User: An isoleucine on a strand of the target sits against both CDR1 and CDR3 of this nanobody. The target is the sulfur carrier protein from Bizionia paragorgiae.

Target sequence: MITITVNEKKHSFSHPITLLEVLNQLDSVQNGIAIAINNTIIQKRKWPETTLENNDDVLIITATQGG

Starting nanobody: EVQLVESGGGLVQAGDSLRLSCTASGRTSDILFPAWFRQAPGKEREFVSVINARDGSTDYADSVRGRFSISADSAKNTVYLQMNSLKPEDTAVYYCAVILLGRRLSRRSRSGFDHWGQGTQVTVSS

Predicted starting complex, target first:
Amino acid sequence: MITITVNEKKHSFSHPITLLEVLNQLDSVQNGIAIAINNTIIQKRKWPETTLENNDDVLIITATQGG
Amino acid sequence: EVQLVESGGGLVQAGDSLRLSCTASGRTSDILFPAWFRQAPGKEREFVSVINARDGSTDYADSVRGRFSISADSAKNTVYLQMNSLKPEDTAVYYCAVILLGRRLSRRSRSGFDHWGQGTQVTVSS
């Protein structure tokens, strides 16, 4: 079990877990976004193989999405 | 306060290249993620590219990957978008935007992009 922050909100997951799996579990849009882990941008092709660690800070970067 | 000005847009033919610039002024030391977005007529604004100005890491939308390249020149407070092999589908107004260091996201915008340029038009004819 690890706890990470996604856009300043804490989430807990069973580990190991990848960035792509986190996005799937959060029902996040996966097109038209960029993602940084601890301020390092992670290219989309690497999301399925990027493993998250406890206390990672994930930022999902999108265009402004009106309601 | 940060101000952003885009330049370098124009009318070109398919297959041509253009280089866009986004020059920042004001309190530029806080800029963490400069990014490019675009909006075609009748479409929503979409992500194009982003760079971490500190470590140089980047990403791109799938539609432009391999054709566009983002870079930064910190001495000039300028971020560039090199657009190669342009297609009519790339026709849009291109906007730069930034996320600032220490900006809280939970209260206002999920993206954190509060500072946007006025845009520069790119038109690609077939």

What surrounds that isoleucine?

Reply: It is I61, numbering sequentially along each chain rather than by an antibody scheme. With the target's A34, A36, I41 and L59 it forms a hydrophobic patch, bordered by polar residues such as E8, N39, T40, Q43 and K44. However believable, the structures and binding effects here are computed, not measured.

User: What does G to L at position 112 do in the binder's CDR3?

Reply: The glycine has no stable contact with the target. This candidate ranks higher and becomes the baseline, the design on which further changes are made. Leucine rests against target L59 and I61, probably covering hydrophobic surface that glycine, lacking a side chain, cannot.

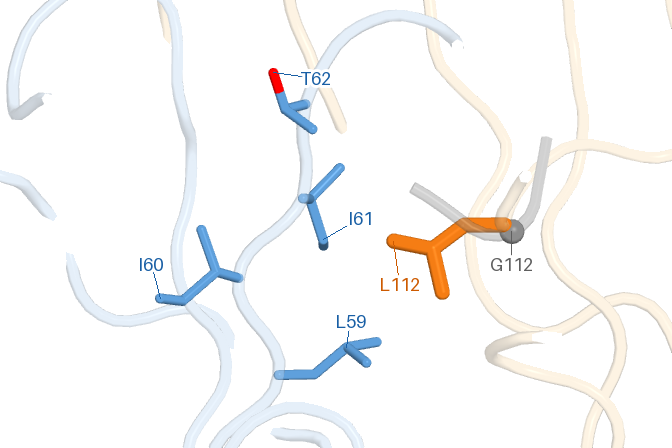
G to L at position 112 beside target L59 and I61, with the old residue gray, the new one orange and the target blue. In every panel, a dashed line is a polar contact in that particular model; a bond that most other predictions lack is treated as absent in the text.

User: And I to R at position 99, in the same loop?

Reply: In the baseline, the isoleucine touches target I61. The modelled interface improves, and the change is kept. Arginine lies against target L59, while binder F37 loses contact with target T62. Its long aliphatic stem may suit the patch's edge, but no salt bridge appears to explain the gain.

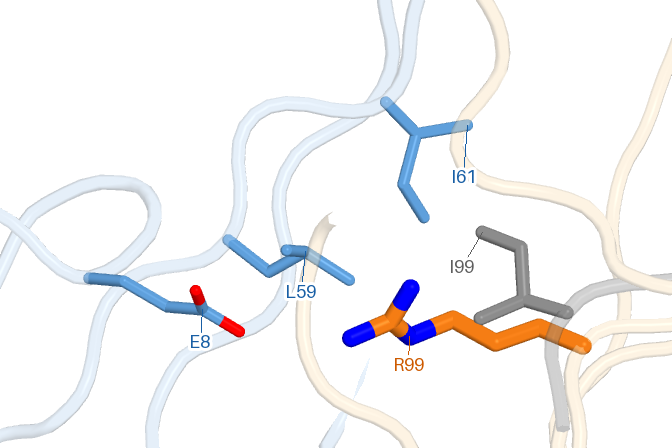
I to R at position 99, with target E8, L59 and I61.

User: What about P to V at position 34, T to Y at position 58 and R to F at position 110 together?

Reply: The CDR1 proline makes no lasting contact, the CDR2 threonine grazes target I41 and Q43, and the CDR3 arginine brushes target Q65. The candidate is a better predicted binder, so all three changes enter the baseline. Binder F110 meets target G66 and forms a backbone-to-backbone hydrogen bond with it, and binder V50 now reaches target I61. Contacts at positions 34 and 58 are unaltered. No single change can take the credit.

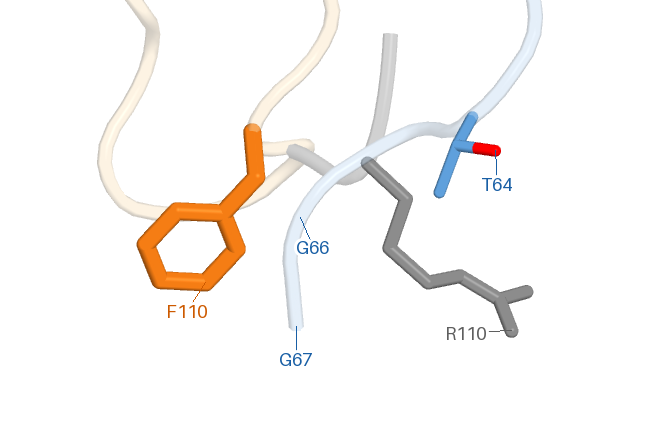
R to F at position 110, with target T64, G66 and G67.

User: How do S to G at position 57, L to F at position 105 and S to R at position 109 fare?

Reply: Binder S57, in CDR2, touches target I41 and hydrogen-bonds to its backbone. In CDR3, L105 touches target E8 and bonds to it through its own backbone, while S109 has no regular partner. The ranking is about level, and the baseline stays. The glycine only skims I41, the phenylalanine is disengaged, and the arginine grazes target Q65. Binder D55 loses its hydrogen bond to target T40, while binder L112 gains target T62, perhaps offsetting some losses.

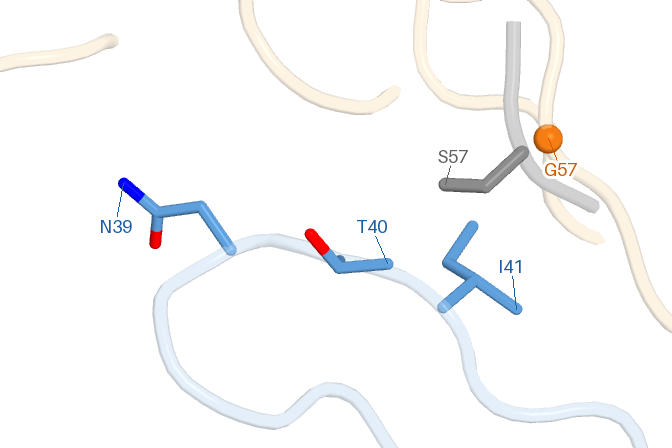
S to G at position 57, with target N39, T40 and I41.

User: Suppose the only change is L to I at position 105.

Reply: The leucine has that contact and backbone bond with target E8. The modelled interface holds steady, and the change is not adopted. Isoleucine keeps both and adds target N7, while binder F47 loses target I61. These similar side chains seem interchangeable here.

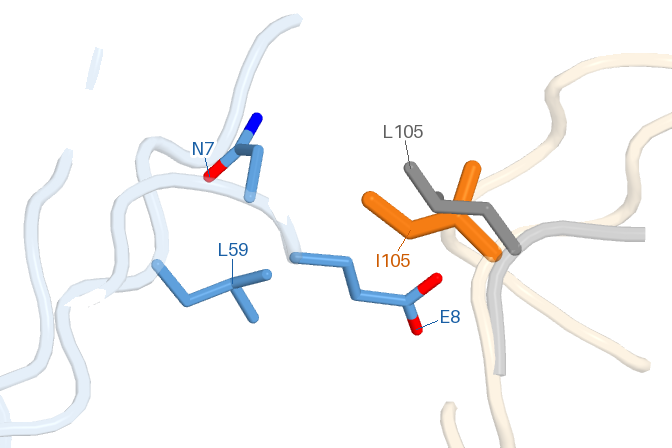
L to I at position 105, with target N7, E8 and L59.

User: What happens with S to T at position 111?

Reply: This CDR3 serine lies against target Q65. The candidate ranks about the same, so serine stays. Threonine makes no persistent contact, suggesting that touching Q65 contributes little.

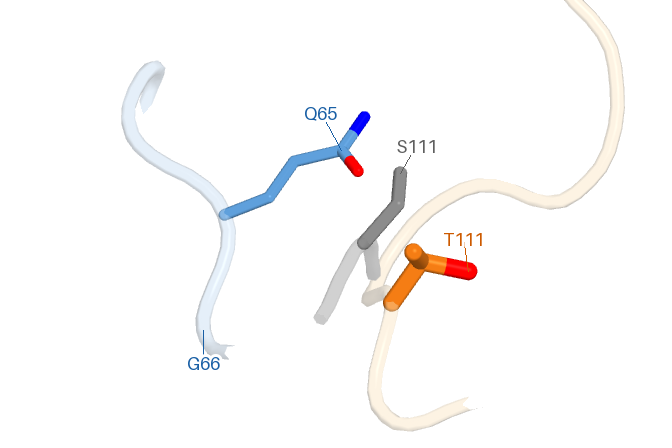
S to T at position 111, with target Q65 and G66.

User: Consider S to R at position 57, S to T at position 109 and L to P at position 112.

Reply: Binder S57 touches and hydrogen-bonds to target I41, S109 is free, and L112 covers target I61. The modelled interface deteriorates, and the candidate is dropped. Arginine exchanges I41 for target T40, whose bond to binder D55 disappears. Threonine stays free, and proline touches target L59 instead of I61. Proline may constrain CDR3, or arginine may crowd CDR2, but their effects cannot be separated.

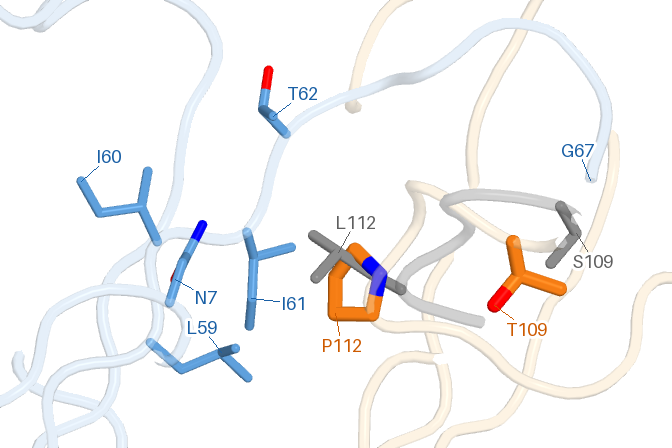
L to P at position 112 and S to T at position 109, with target N7, L59, I61 and G67.

User: What of Y to F at position 58, R to H at position 103 and F to Y at position 110?

Reply: Binder Y58 brushes target I41 and Q43, R103 in CDR3 grazes target E8, and F110 touches and bonds to target G66. This is a comparable predicted binder, leaving the baseline in place. Binder F58 gains a backbone hydrogen bond to Q43, H103 still grazes E8, and Y110 gives up G66 for faint contact with target Q65. The gain and loss may cancel, or both may be minor.

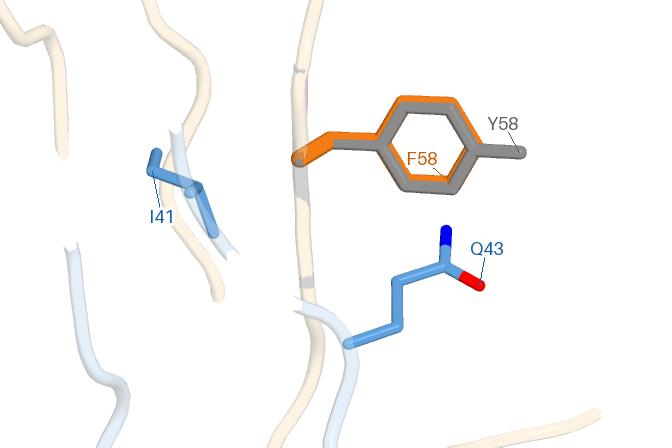
Y to F at position 58, with target I41 and Q43.

User: How about F to I at position 113?

Reply: This CDR3 phenylalanine sits against target I61. The candidate ranks lower, so phenylalanine is retained. Isoleucine only just reaches target T62. Binder F47 and V50 also lose I61, and binder R99 loses target L59. The ring probably both covers the patch and supports neighbouring contacts, which a shorter, branched side chain fails to do despite being hydrophobic.

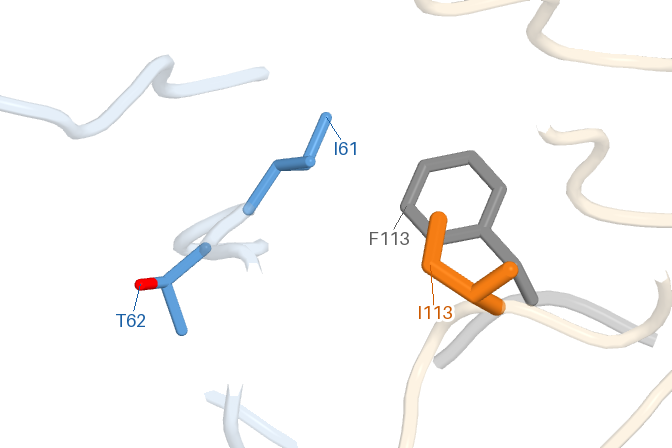
F to I at position 113, with target I61 and T62.

User: And N to S at position 52, in CDR2?

Reply: The asparagine hydrogen-bonds to the backbone of target N39. The ranking hardly moves, and the baseline stands. The shorter serine loses the bond and merely brushes target N39 and I41, so that bond appears dispensable on its own.

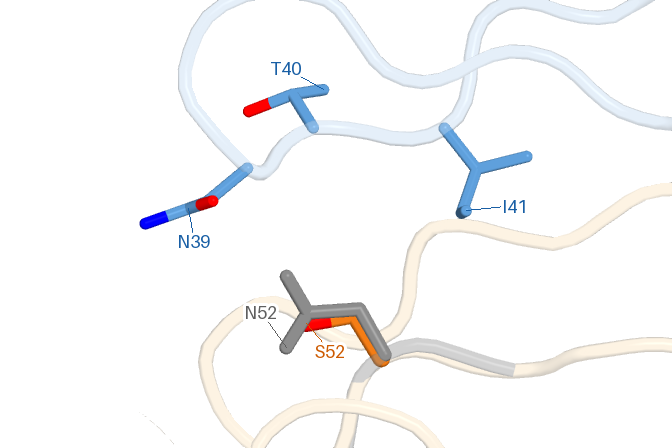
N to S at position 52, with target N39, T40 and I41.

User: What does F to M at position 33 do in CDR1?

Reply: The ring spans target A36, N39, I41, L59 and I61. The modelled interface is about as good, and the change is not carried forward. Methionine keeps N39 and L59, while binder S57 picks up target T40. The ring's broad reach seems less important than it looks.

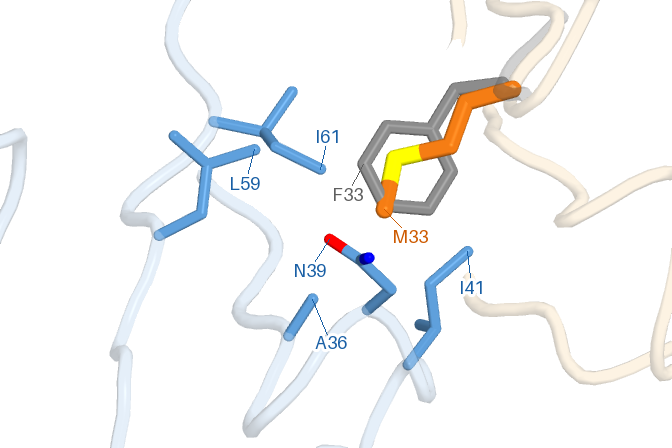
F to M at position 33, with target A36, N39, I41, L59 and I61.

User: Take L to V at position 32, F to W at position 33 and Y to T at position 58.

Reply: Binder L32, in CDR1, touches target N39, F33 spans the patch, and Y58 skims target I41 and Q43. The combination is a poorer predicted binder and is set aside. Valine scarcely reaches N39, tryptophan keeps the ring's contacts and hydrogen-bonds to N39, and threonine's backbone bonds to Q43. Binder D59 gains target A34 and I41, and binder R99 forms a salt bridge with target E8.

However, binder V50 loses target I41, and binder D55 and S57 lose their hydrogen bonds. Tryptophan's bulk might displace CDR2, though no change is isolated. Added contacts need not make up for those disturbed.

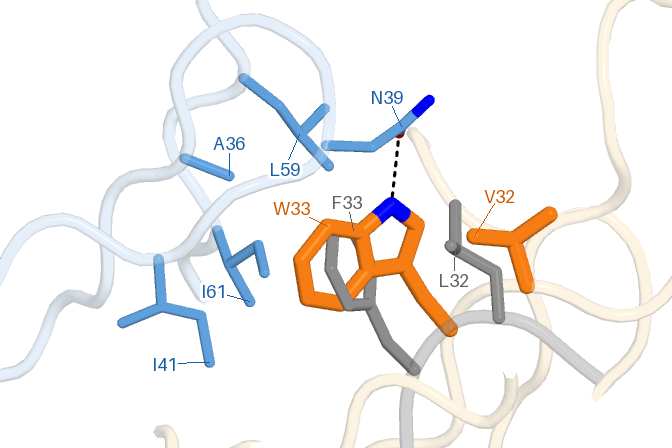
F to W at position 33 and L to V at position 32, with target A36, N39, I41, L59 and I61.

User: What about Y to K at position 58 alone?

Reply: The tyrosine lightly touches target I41 and Q43. The candidate ranks alongside the baseline, which is kept. Lysine is equally peripheral, and binder S57 gains target T40. A charge is probably tolerated because this side chain hardly engages the target.

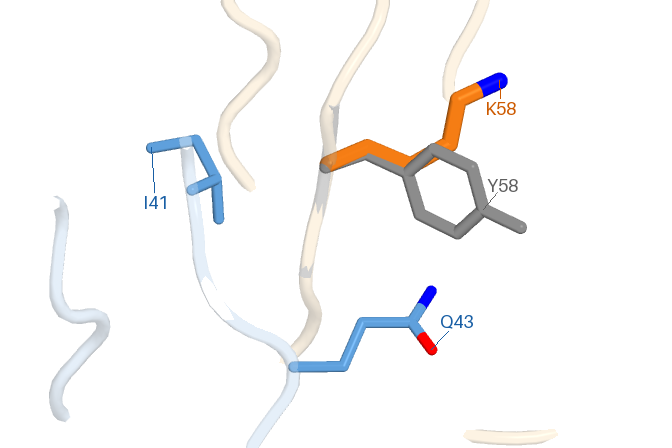
Y to K at position 58, with target I41 and Q43.

User: How do V to I at position 50, D to Y at position 55 and D to V at position 59 turn out?

Reply: All are in CDR2. Binder V50 touches target I41 and I61, and D55 hydrogen-bonds to target T40. Binder D59 lies against target Q43 and bonds to the backbone of target K44. This candidate ranks far lower and is discarded.

Isoleucine keeps the contacts at position 50, but tyrosine finds no stable partner. The new valine touches target A34, I41 and Q43 without the K44 bond, and binder F47 loses I61. Valine cannot replace aspartate as a hydrogen-bond acceptor, which makes position 59 a plausible cause, especially as the T40 bond and the F47 contact each vanish in other candidates without a penalty. The other changes may still contribute.

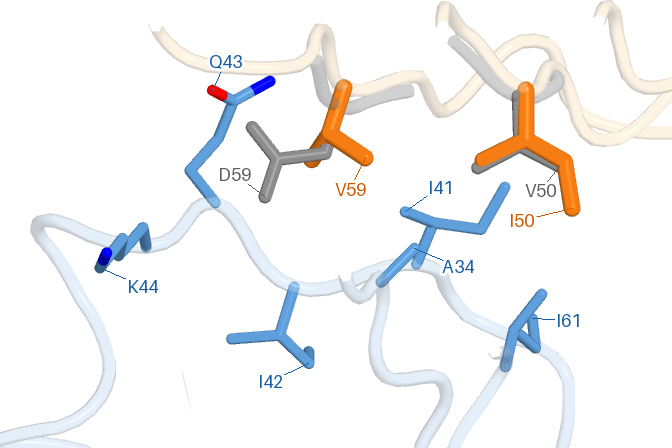
D to V at position 59 and V to I at position 50, with target A34, I41, Q43, K44 and I61.

User: What follows from L to R at position 105?

Reply: The leucine touches target E8 and makes a backbone bond to it. Predicted binding is essentially unchanged, as is the baseline. Arginine forms no lasting contact, so an opposite charge near E8 does not guarantee a salt bridge.

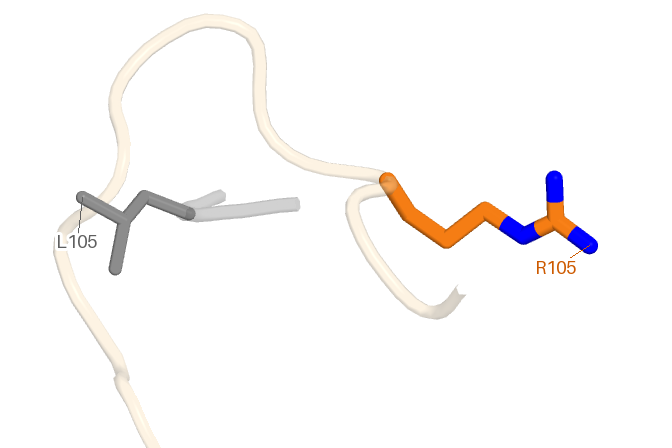
L to R at position 105, with the old binder overlaid on the new pose and no target residue near enough to draw.

User: And L to Y at position 105?

Reply: The leucine's partner is again target E8. The modelled interface neither improves nor deteriorates appreciably, and leucine stays. Tyrosine has no regular contact, reinforcing the inference that this position contributes little.

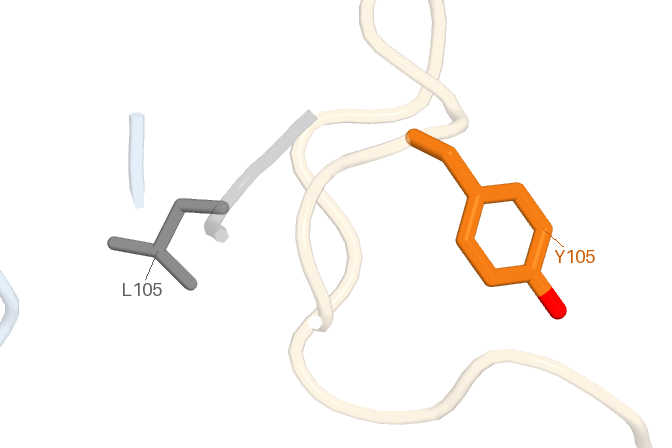
L to Y at position 105, with the old binder superposed on the new pose and no target residue in drawing range.

User: How does F to L at position 33 compare?

Reply: The phenylalanine reaches target A36, N39, I41, L59 and I61. Leucine gives a similar predicted binder and is not adopted. It leaves A36 and only grazes the others, while binder S57 gains target T40. As with methionine, a smaller hydrophobic side chain appears sufficient.

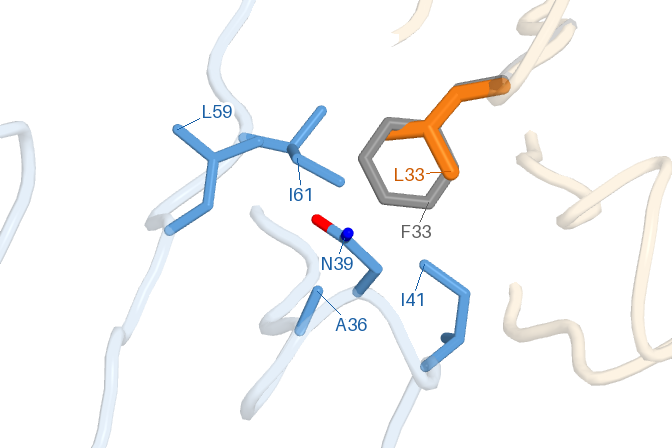
F to L at position 33, with target A36, N39, I41, L59 and I61.

User: What does Y to S at position 58 bring?

Reply: The tyrosine makes glancing contact with target I41 and Q43. The ranking stays roughly even, so the baseline holds. Serine's backbone hydrogen-bonds to Q43 without evident benefit, and side-chain size seems to matter little here.

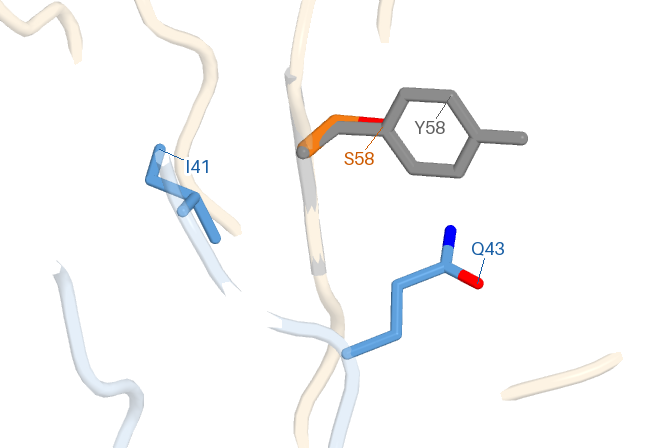
Y to S at position 58, with target I41 and Q43.

User: And F to G at position 110?

Reply: The phenylalanine rests on target G66, and their backbones share a hydrogen bond. The candidate ranks much like the baseline and does not replace it. Glycine loses the bond and just brushes G66. This suggests that the gain from changing positions 34, 58 and 110 together does not depend on that ring or bond, and its source remains unresolved.

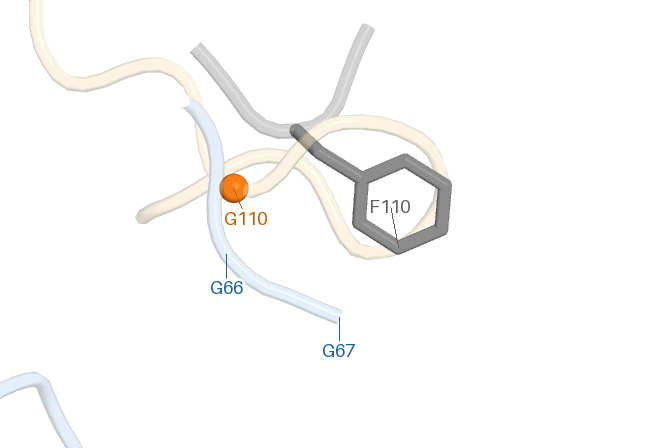
F to G at position 110, with target G66 and G67.

User: Which design is best overall?

Reply: The third candidate, which ranks far higher than the start and has a confidently predicted interface. It carries G to L at position 112, I to R at position 99, P to V at position 34, T to Y at position 58 and R to F at position 110.

Final sequence: EVQLVESGGGLVQAGDSLRLSCTASGRTSDILFVAWFRQAPGKEREFVSVINARDGSYDYADSVRGRFSISADSAKNTVYLQMNSLKPEDTAVYYCAVRLLGRRLSRRSFSLFDHWGQGTQVTVSS

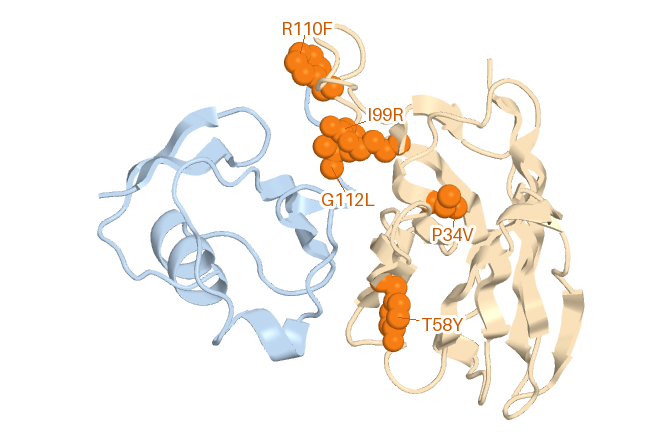
The final complex, with the target pale blue, the binder pale orange and side chains that differ from the start as orange spheres.

User: What does this target want from a binder?

Reply: The predictions favor covering target I61 and L59 from CDR3. The clearest evidence comes from single changes: leucine over glycine at binder position 112, phenylalanine over isoleucine at 113, and arginine over isoleucine at 99. Binder F47 and V50 add hydrophobic contact with the patch, while position 33 accepts phenylalanine, methionine or leucine.

At the polar rim, the predictions favor preserving the CDR2 hydrogen bonds from binder D55, S57 and D59 to target T40 and the backbones of target I41 and K44, although that evidence comes from combined changes. Binder D62 forms a salt bridge with K44, but its importance is untested. Binder positions 52, 58, 105, 110 and 111 tolerate the single changes tried, without improving.

The changes to avoid are trading the ring at 113 for isoleucine and, less certainly, those seen only in lower-ranking combinations, notably proline at 112, arginine at 57, tryptophan at 33 and replacing both CDR2 aspartates.